The binder, a nanobody, covers a mostly nonpolar patch of its target, where a run of helix lies beside the exposed edge of a strand. The helical part offers leucine, alanine, isoleucine, valine and proline side chains, with a few polar ones among them. The strand offers valine, threonine and isoleucine, along with backbone groups that can hydrogen-bond. A small loop rich in glycine and alanine borders the patch. There is little charge here, so shape and greasy contact matter, and polar groups need partners.

The target is an EthD domain-containing protein from Pseudomonadota. Every structure and every change in binding described here is computed by a model that judges predicted interfaces; none has been measured.

Target sequence: MHKLVALYHEPADRDHFRTHLLEVHLPIVRRFPRLRAMRVAFDLVDASGASSYFAMVECGFDDQADLQEALASPAGIEASQDVPNYAGAGVTILTFDSYDALQGDMA

Starting binder sequence: QVQLQESGGGLVQPGGSLRLSCAASGSISSFQAMGWYRQPPGKQREWVATIWLPGVLNYADSVKGRFAISRDNAKNTVYLQMNDLKPEDTAVYYCNALGAKGQSWGQGTQVTVSS

The predicted pose of the binder on its target:
């Protein structure tokens, strides 16, 4: 599975961030073609208790080509235009291949 | 904060070409999205083009096939190549970037397409 993870830095207004992400942004992402999985987490903490990240969104696709097609789609364009409306404090985006290490799918 | 500075605007005849540049004061390799917006006279700012990690290029319908966005990480610069310019392309063009430290905007560069 090929994944995109967005790590959102601590926003100036947590309630605005949470409401906009859930009610505006994620509905756009749900329209991505060939999206297989989407997970969201809030209130991230690290070992210090003072995490630089507030929230994470994970999107899963069958491969990198499907991720690229989704980002180039009408919904992908809408999503890219919407990010500044709630993520003005910053976002870090990672893309990678992933496997289920418990199932032994390492190759 | 990374500062963005646009250049390359000017006066051009319909059908002409311009290349806009957006120079960053620091590394652009950490930006997740960089793009161009424009504000036509008397209108709201509108989206033009985005170069998105992992290298996806998106364009507004009004500029598809005429404009091309690109980035050069070694030069810390984003470009907008504008071909077949039309009077309706007249606007102030702004560079925009979003990354780990938030959003940055340039000051704008004027593009005027007039016969």
């Amino acid at each position: 599975m090929h994944k995109l993870v967005a790590l959102y830095h601590e926003p100036a207004d947590r309630d605005h961030f949470r409401t906009h992400l859930l009610e505006v942004h994620l509905p756009i992402v749900r329209r991505f073609p060939r999206l297989r999985a989407m997970r969201v987490a809030f209130d991230l903490v690290d070992a210090s208790g003072a995490s630089s990240y507030f929230a994470m969104v994970e999107c899963g696709f069958d491969d990198q080509a499907d991720l690229q097609e989704a980002l180039a789609s009408p919904a992908g364009i809408e999503a890219s235009q919407d990010v500044p409306n709630y993520a003005g404090a910053g976002v870090t985006i990672l893309t990678f291949d992933s496997y289920d290490a418990l199932q032994g799918d390492m190759a | 904060q990374v500062q963005l500075q646009e250049s390359g605007g000017g006066l051009v005849q319909p059908g002409g070409s311009l290349r806009l540049s957006c120079a960053a004061s620091g590394s652009i390799s950490s930006f997740q999205a960089m793009g161009w917006y424009r504000q036509p006279p008397g209108k709201q700012r509108e989206w033009v083009a985005t170069i998105w990690l992992p290298g996806v290029l998106n364009y507004a319908d009004s500029v598809k096939g005429r404009f091309a966005i690109s980035r050069d990480n070694a030069k810390n610069t984003v470009y907008l190549q504008m071909n077949d310019l039309k009077p309706e392309d007249t606007a102030v063009y702004y560079c925009n970037a979003l990354g780990a430290k938030g959003q940055s905007w340039g000051q704008g560069t004027q593009v005027t397409v007039s016969s």

Residues are numbered sequentially along each chain, so the binder's numbers may differ from standard antibody schemes. In the starting model, binder residues Trp47 (framework), Trp52 and Val56 (both CDR2) pack against the target's helical side, including Leu71 and Ile77. In CDR1, Gln32 reaches the strand at Thr92 and Ile93. In CDR3, Leu98 packs on Val83 and Val91, while the backbones of Gly99 and Ala100 hydrogen-bond with Val91.

## Round 1: L53Y

The first swap, L53Y, replaces a CDR2 leucine with tyrosine, and predicted affinity stays about the same. The binder's Leu53 only grazes the target's Leu71 and Ile93. Tyr53 instead packs on Thr95, further along the strand. The larger aromatic ring finds a new neighbor, but probably gains little overall by trading one modest contact for another. The best design so far keeps Leu53.

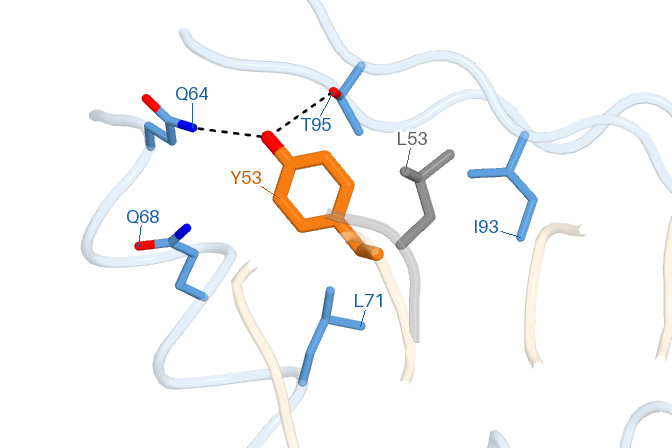
Close-up of L53Y with target residues Gln64, Gln68, Leu71, Ile93 and Thr95; the old side chain is gray, the new one orange and the target's residues blue. These views use one predicted model apiece and draw its polar contacts as dashes; only those that persist from model to model count as bonds in the text.

## Round 2: Q32F/L53F

Q32F in CDR1 and L53F in CDR2 are made together, and predicted affinity decreases. In the best design so far, Gln32 packs on the target's Thr92 and Ile93, and its side chain hydrogen-bonds to the backbone of Ile93. Phenylalanine has no polar side-chain group to keep that bond, which may contribute to the loss. The model does not settle on a placement for this variant, so its new contacts cannot be read, and the two swaps cannot be told apart. Neither is kept.

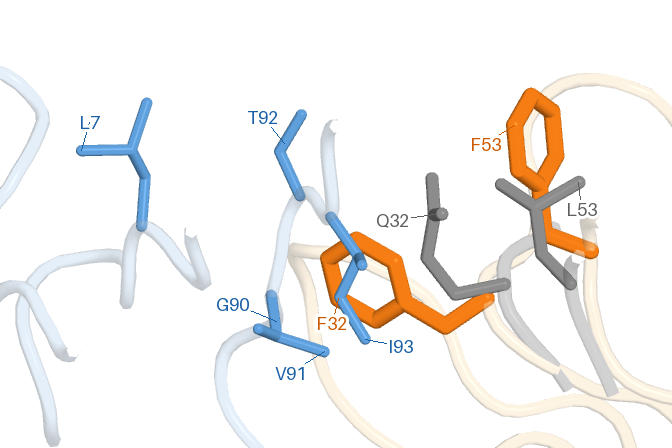
Close-up of Q32F/L53F, laid onto the earlier design's pose, with target residues Leu7, Gly90, Val91, Thr92 and Ile93.

## Round 3: G99E/G102I

Two CDR3 glycines change here, in G99E and G102I, and the pair lowers predicted affinity. Gly99 pairs backbone to backbone with the target's Val91, while Gly102 lightly touches Gly88, Ala89 and Gly90. Glu99 would bring a negative charge close to nonpolar Val91, a plausible cost. With no dependable placement for the variant, the share of each swap stays unknown. Both glycines remain.

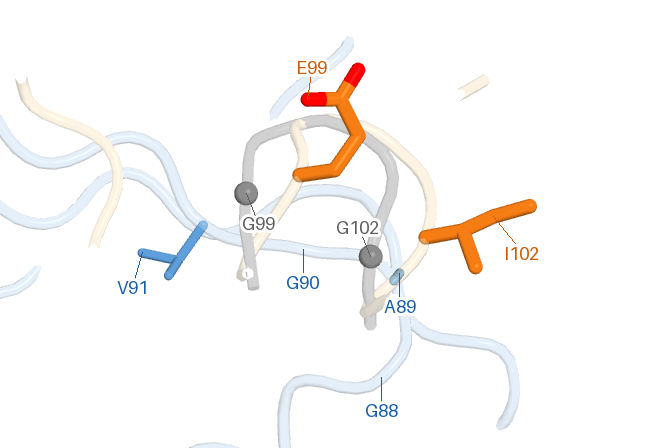
Close-up of G99E/G102I with target residues Gly88, Ala89, Gly90 and Val91.

## Round 4: K101R

K101R exchanges one positively charged CDR3 side chain for another, with no real change in predicted affinity. Both Lys101 and Arg101 make only slight contact with the target's Ala89 and Gly90. The charge is the same and so are the neighbors, which likely explains the flat result. Lysine stays in the best design so far.

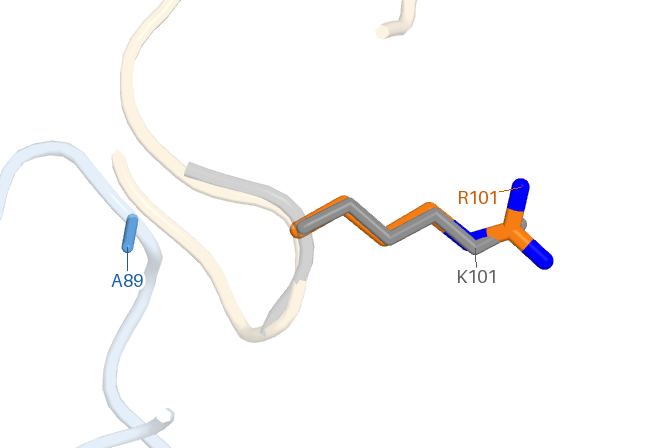
Close-up of K101R with target residue Ala89.

## Round 5: G99E/Q103L

G99E returns, this time beside Q103L, also in CDR3, and again predicted affinity falls. Gly99 has its backbone pairing with the target's Val91 to lose, and Gln103 its packing on Pro84. Leucine is nonpolar and might be expected to suit proline, but the modelled pose is too uncertain to show whether it does. The charge of Glu99 beside Val91 is again a possible cause, though this pairing does not isolate it. The best design so far is unchanged.

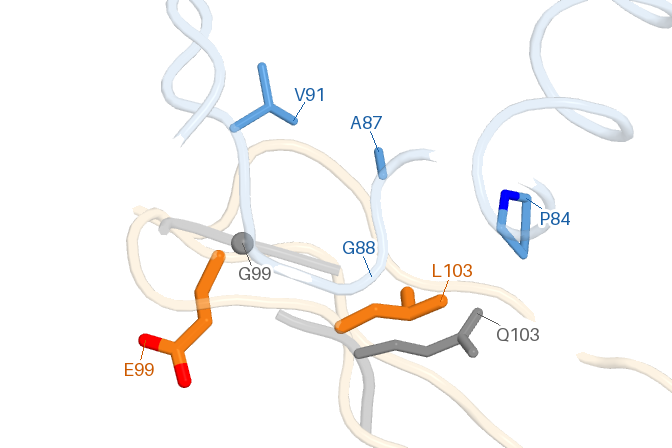
Close-up of G99E/Q103L with target residues Pro84, Ala87, Gly88 and Val91.

## Round 6: N58I/A100P

N58I in CDR2 and A100P in CDR3 go in together, and predicted affinity increases. Asn58 hydrogen-bonds through its side chain to the backbone of the target's Leu71 and packs on Ile77. Ile58 gives up that bond but packs on both Ala72 and Ile77, a nonpolar match that may repay the loss. Pro100 keeps the backbone hydrogen bond to His9, while the one with Val91 disappears. The gain belongs to the pair, since neither swap is tested alone. Ile58 and Pro100 both carry forward.

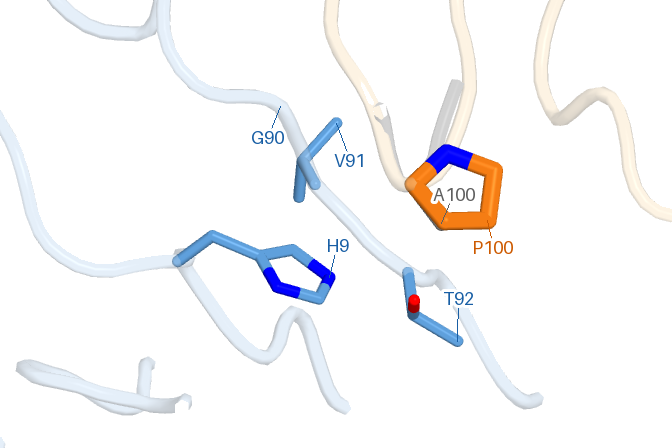
Close-up of A100P with target residues His9, Gly90, Val91 and Thr92.

## Round 7: Q32I/W52N/G99F

This round joins Q32I in CDR1, W52N in CDR2 and G99F in CDR3, and predicted affinity drops sharply. Three established contacts are put at risk: Gln32 on the target's strand, Trp52 against Ser80, and the backbone pairing of Gly99 with Val91. Asn52 is much smaller and more polar than tryptophan, so lost packing is a reasonable suspect. The model offers no reliable pose, however, and the blame cannot be divided. All three swaps are dropped.

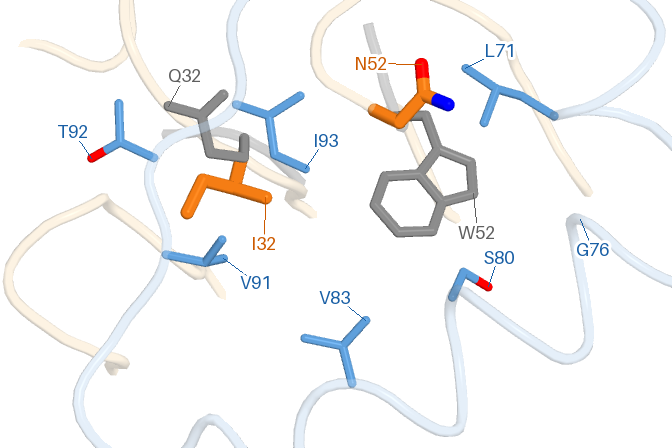
Close-up of Q32I/W52N, laid onto the earlier design's pose, with target residues Leu71, Gly76, Ser80, Val83, Val91, Thr92 and Ile93.

## Round 8: G102Y

G102Y places a tyrosine in CDR3 where the best design so far has glycine, and predicted affinity falls steeply. Gly102 merely brushes the target's Gly88, Ala89 and Gly90. Because this swap stands alone, the loss is its own. The contacts do not explain it, as the position of Tyr102 is not predicted with any confidence. Glycine stays.

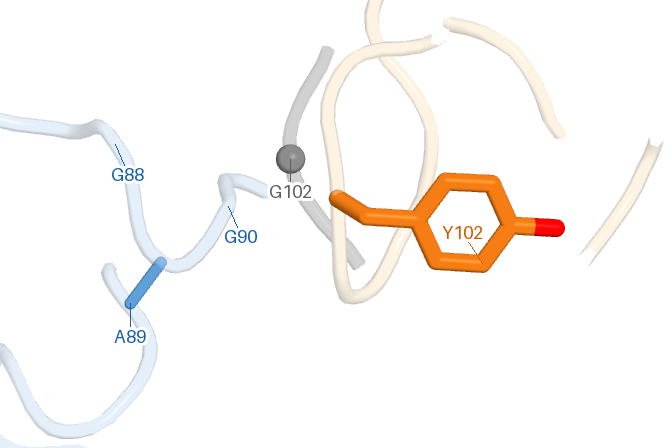
Close-up of G102Y, laid onto the earlier design's pose, with target residues Gly88, Ala89 and Gly90.

## Round 9: L98Y

With L98Y, a CDR3 leucine becomes tyrosine and predicted affinity barely moves. Leu98 packs on the target's Val83 and Val91. Tyr98 keeps both, adds Pro84 and Ala87, and hydrogen-bonds through its side chain to the backbone of Ala87. Meanwhile, Gln32 loses its packing on Thr92 and its hydrogen bond to Ile93. The gains at one site probably offset the losses at the other. The best design so far retains Leu98.

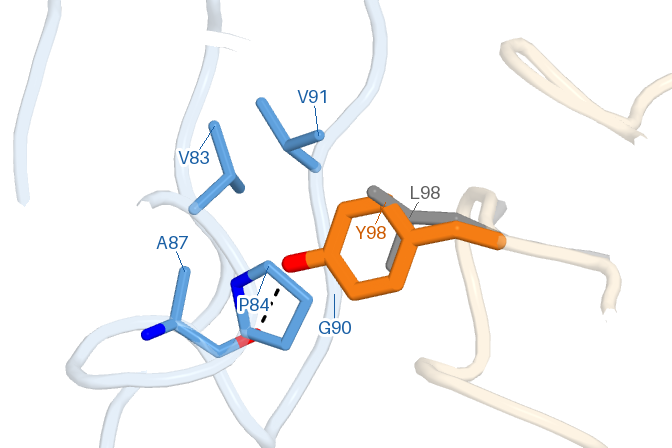
Close-up of L98Y with target residues Val83, Pro84, Ala87, Gly90 and Val91.

## Round 10: A33L

A33L enlarges a small CDR1 side chain, and predicted affinity increases greatly. Ala33 has no lasting contact with the target, whereas Leu33 packs on Ser80 and Val83. Its larger nonpolar side chain likely fills space that alanine leaves open. Nearby, Trp52 gains packing on Ala79, Leu53 on Thr95 and Leu98 on Pro84, although Pro100 loses its backbone hydrogen bond to His9. As the only swap made, A33L accounts for the whole change. It joins Ile58 and Pro100 in the best design so far.

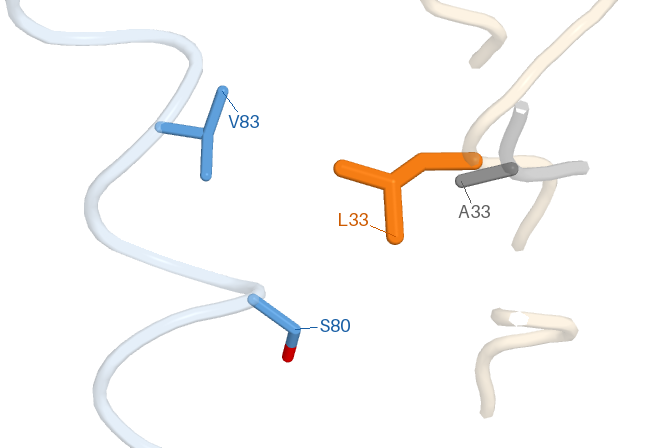
Close-up of A33L with target residues Ser80 and Val83.

## Round 11: L53F/I58L/L98F

L53F and I58L in CDR2 are combined with L98F in CDR3, and predicted affinity decreases. Phe53 loses the packing Leu53 has on the target's Leu71 and Thr95. Leu58 still packs on Ala72 and Ile77, as Ile58 does. Phe98 keeps Val83, Pro84 and Val91 and adds Ala87. The lost contacts at position 53 fit the decline, perhaps because the bulkier ring is not accommodated there, but Gln32 and Trp52 each lose a contact too. No single swap can be held responsible, and none is kept.

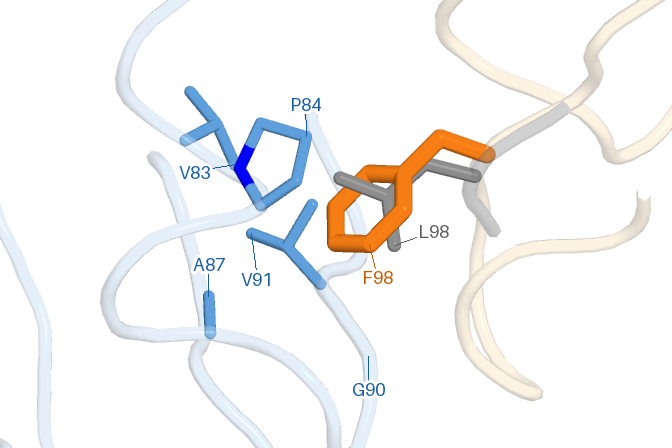
Close-up of L98F with target residues Val83, Pro84, Ala87, Gly90 and Val91.

## Round 12: Q32F/P54N

Q32F in CDR1 now comes with P54N in CDR2, and predicted affinity drops by a large margin. Gln32 packs on the target's Val91, Thr92 and Ile93 and hydrogen-bonds to the backbone of Ile93, a bond that phenylalanine's side chain cannot make. Pro54 has no steady contact with the target at all. The variant's placement is uncertain, so the contacts cannot say which swap matters more. The best design so far stands.

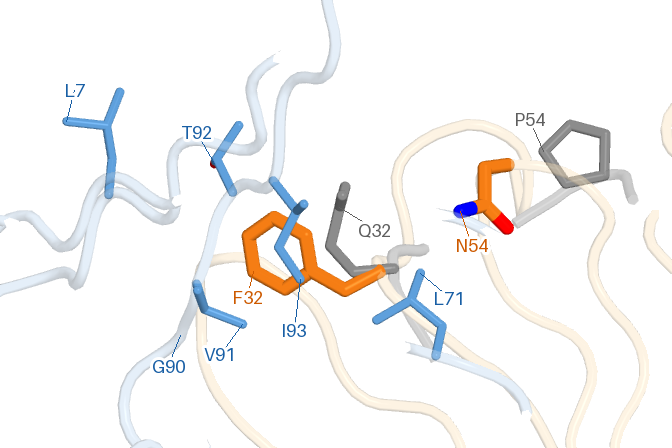
Close-up of Q32F/P54N, laid onto the earlier design's pose, with target residues Leu7, Leu71, Gly90, Val91, Thr92 and Ile93.

## Round 13: P54N

P54N is now tried by itself, and the predicted affinity again decreases strongly. This shows that the swap is enough to cause a large loss without Q32F. Pro54 does not touch the target steadily, so lost contact is not the explanation. Proline is more rigid than asparagine, and it may help CDR2 hold its shape, but the unsettled pose cannot confirm this. Proline remains.

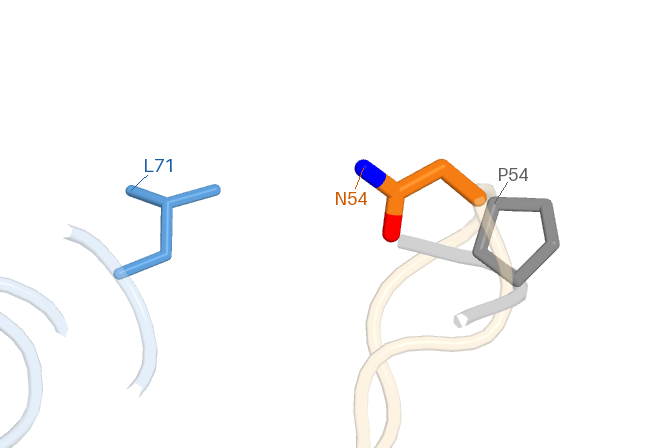
Close-up of P54N, laid onto the earlier design's pose, with target residue Leu71.

## Round 14: N96H

N96H, in CDR3, leaves predicted affinity about where it was. Asn96 makes no steady contact, while His96 packs its aromatic ring on the target's Pro84. Trp52 also gains Val83 and Gln103 gains Gly88, but Leu53 gives up Thr95. Added contacts need not bring a stronger prediction, and here they roughly balance out. Asparagine stays.

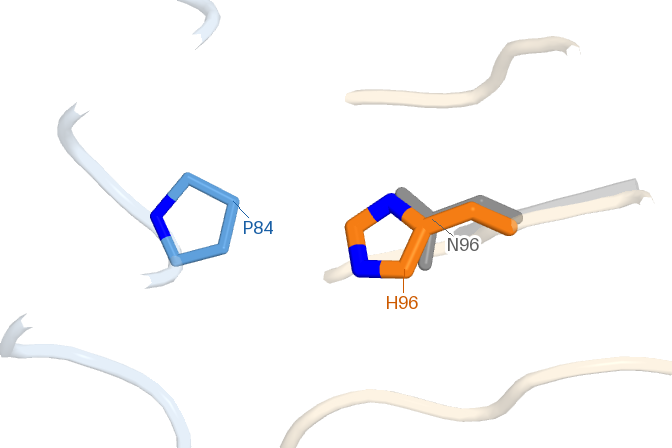
Close-up of N96H with target residue Pro84.

## Round 15: L33S/P100L/Q103M

L33S in CDR1 joins P100L and Q103M in CDR3, and predicted affinity falls heavily. Leu33 packs on the target's Ser80 and Val83. Serine is smaller and polar, so it probably fills that nonpolar site poorly. Pro100 makes only light contacts, while Gln103 packs on Pro84 and pairs by backbone with Gly88. No trustworthy pose emerges, and the three effects stay mixed. The best design so far keeps all three original residues.

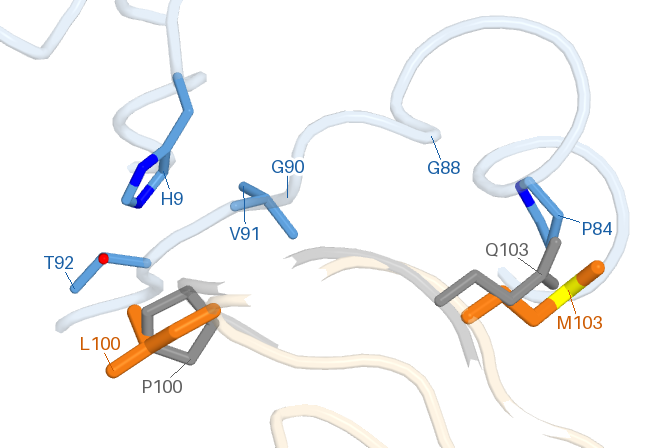
Close-up of P100L/Q103M with target residues His9, Pro84, Gly88, Gly90, Val91 and Thr92.

## Round 16: V56I/L98T/P100L

V56I in CDR2 is combined with L98T and P100L in CDR3, and the result is a large decrease in predicted affinity. Ile56 holds the target's Gln68 and Leu71 but loses Ala72. Thr98 only skims the surface that Leu98 packs against, as might be expected of a smaller, more polar side chain. Leu100 packs on His9 and forms a backbone hydrogen bond to it, yet this does not rescue the design. Gln32 also loses its hydrogen bond to Ile93, and Leu53 its packing on Leu71 and Thr95. The swaps are not separable, and none carries forward.

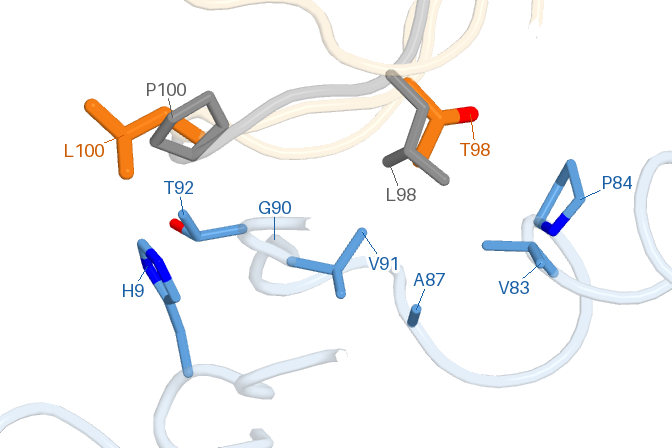
Close-up of L98T/P100L with target residues His9, Val83, Pro84, Ala87, Gly90, Val91 and Thr92.

## Round 17: G55A/L98F/G102F

G55A in CDR2, L98F and G102F in CDR3 arrive together, and predicted affinity increases. Phe98 packs on the target's Val83, Pro84, Ala87 and Val91, adding Ala87 to what Leu98 reaches; its large aromatic surface plausibly helps. Ala55 and Phe102 make only light contacts, as the glycines do. Elsewhere, Thr50 gains packing on Ser80, and the Trp52 side chain gains hydrogen bonds to the backbones of Leu71 and Gly76, while Gln32 loses packing on Val91 and Ile93. The contacts do not show how much each swap contributes. All three are carried forward.

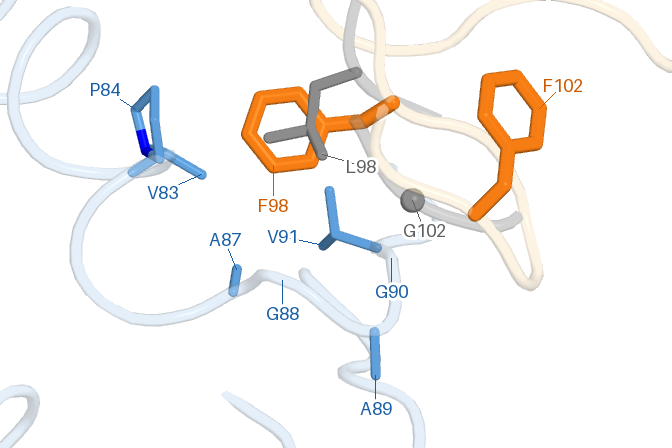
Close-up of L98F/G102F with target residues Val83, Pro84, Ala87, Gly88, Ala89, Gly90 and Val91.

## What this target wants from a binder

The overall best design is the one from the last round, carrying A33L, G55A, N58I, L98F, A100P and G102F. Its predicted affinity is far higher than that of the starting binder.

Final binder sequence: QVQLQESGGGLVQPGGSLRLSCAASGSISSFQLMGWYRQPPGKQREWVATIWLPAVLIYADSVKGRFAISRDNAKNTVYLQMNDLKPEDTAVYYCNAFGPKFQSWGQGTQVTVSS

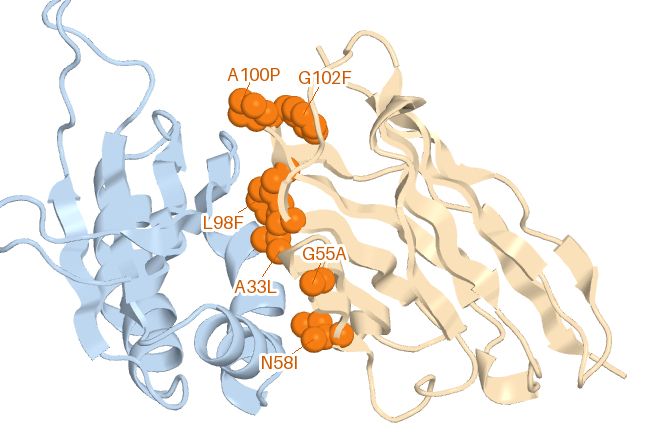
The whole final complex, with the target pale blue, the binder pale orange and the side chains that differ from the start shown as orange spheres.

The predictions favor a broad nonpolar surface against the target's helical side. Leucine at binder position 33 has the clearest support, because it brings a large gain on its own. Trp47, Trp52, Leu53, Val56 and Ile58 extend this surface over Leu71, Ala72 and Ile77 and their neighbors. At position 98, a large side chain suits the pocket of Val83, Pro84, Ala87 and Val91. Tyrosine there is neutral alone, while phenylalanine appears in both a weaker and a stronger combination.

Along the strand, the predictions favor keeping Gln32, whose side chain bonds to the backbone of Ile93, and Gly99, whose backbone pairs with Val91. Every replacement tried at either position accompanies a loss, but always with other swaps present.

The clearest thing to avoid is asparagine in place of Pro54, which is costly alone even though proline hardly meets the target. Position 102 calls for care: tyrosine alone is costly in an earlier design, yet phenylalanine sits in the final one. Small or polar residues at 33, 52 and 98 appear only in combinations that fall sharply, so they look unpromising rather than excluded. Finally, an extra contact is not a gain in itself; what it displaces elsewhere counts too.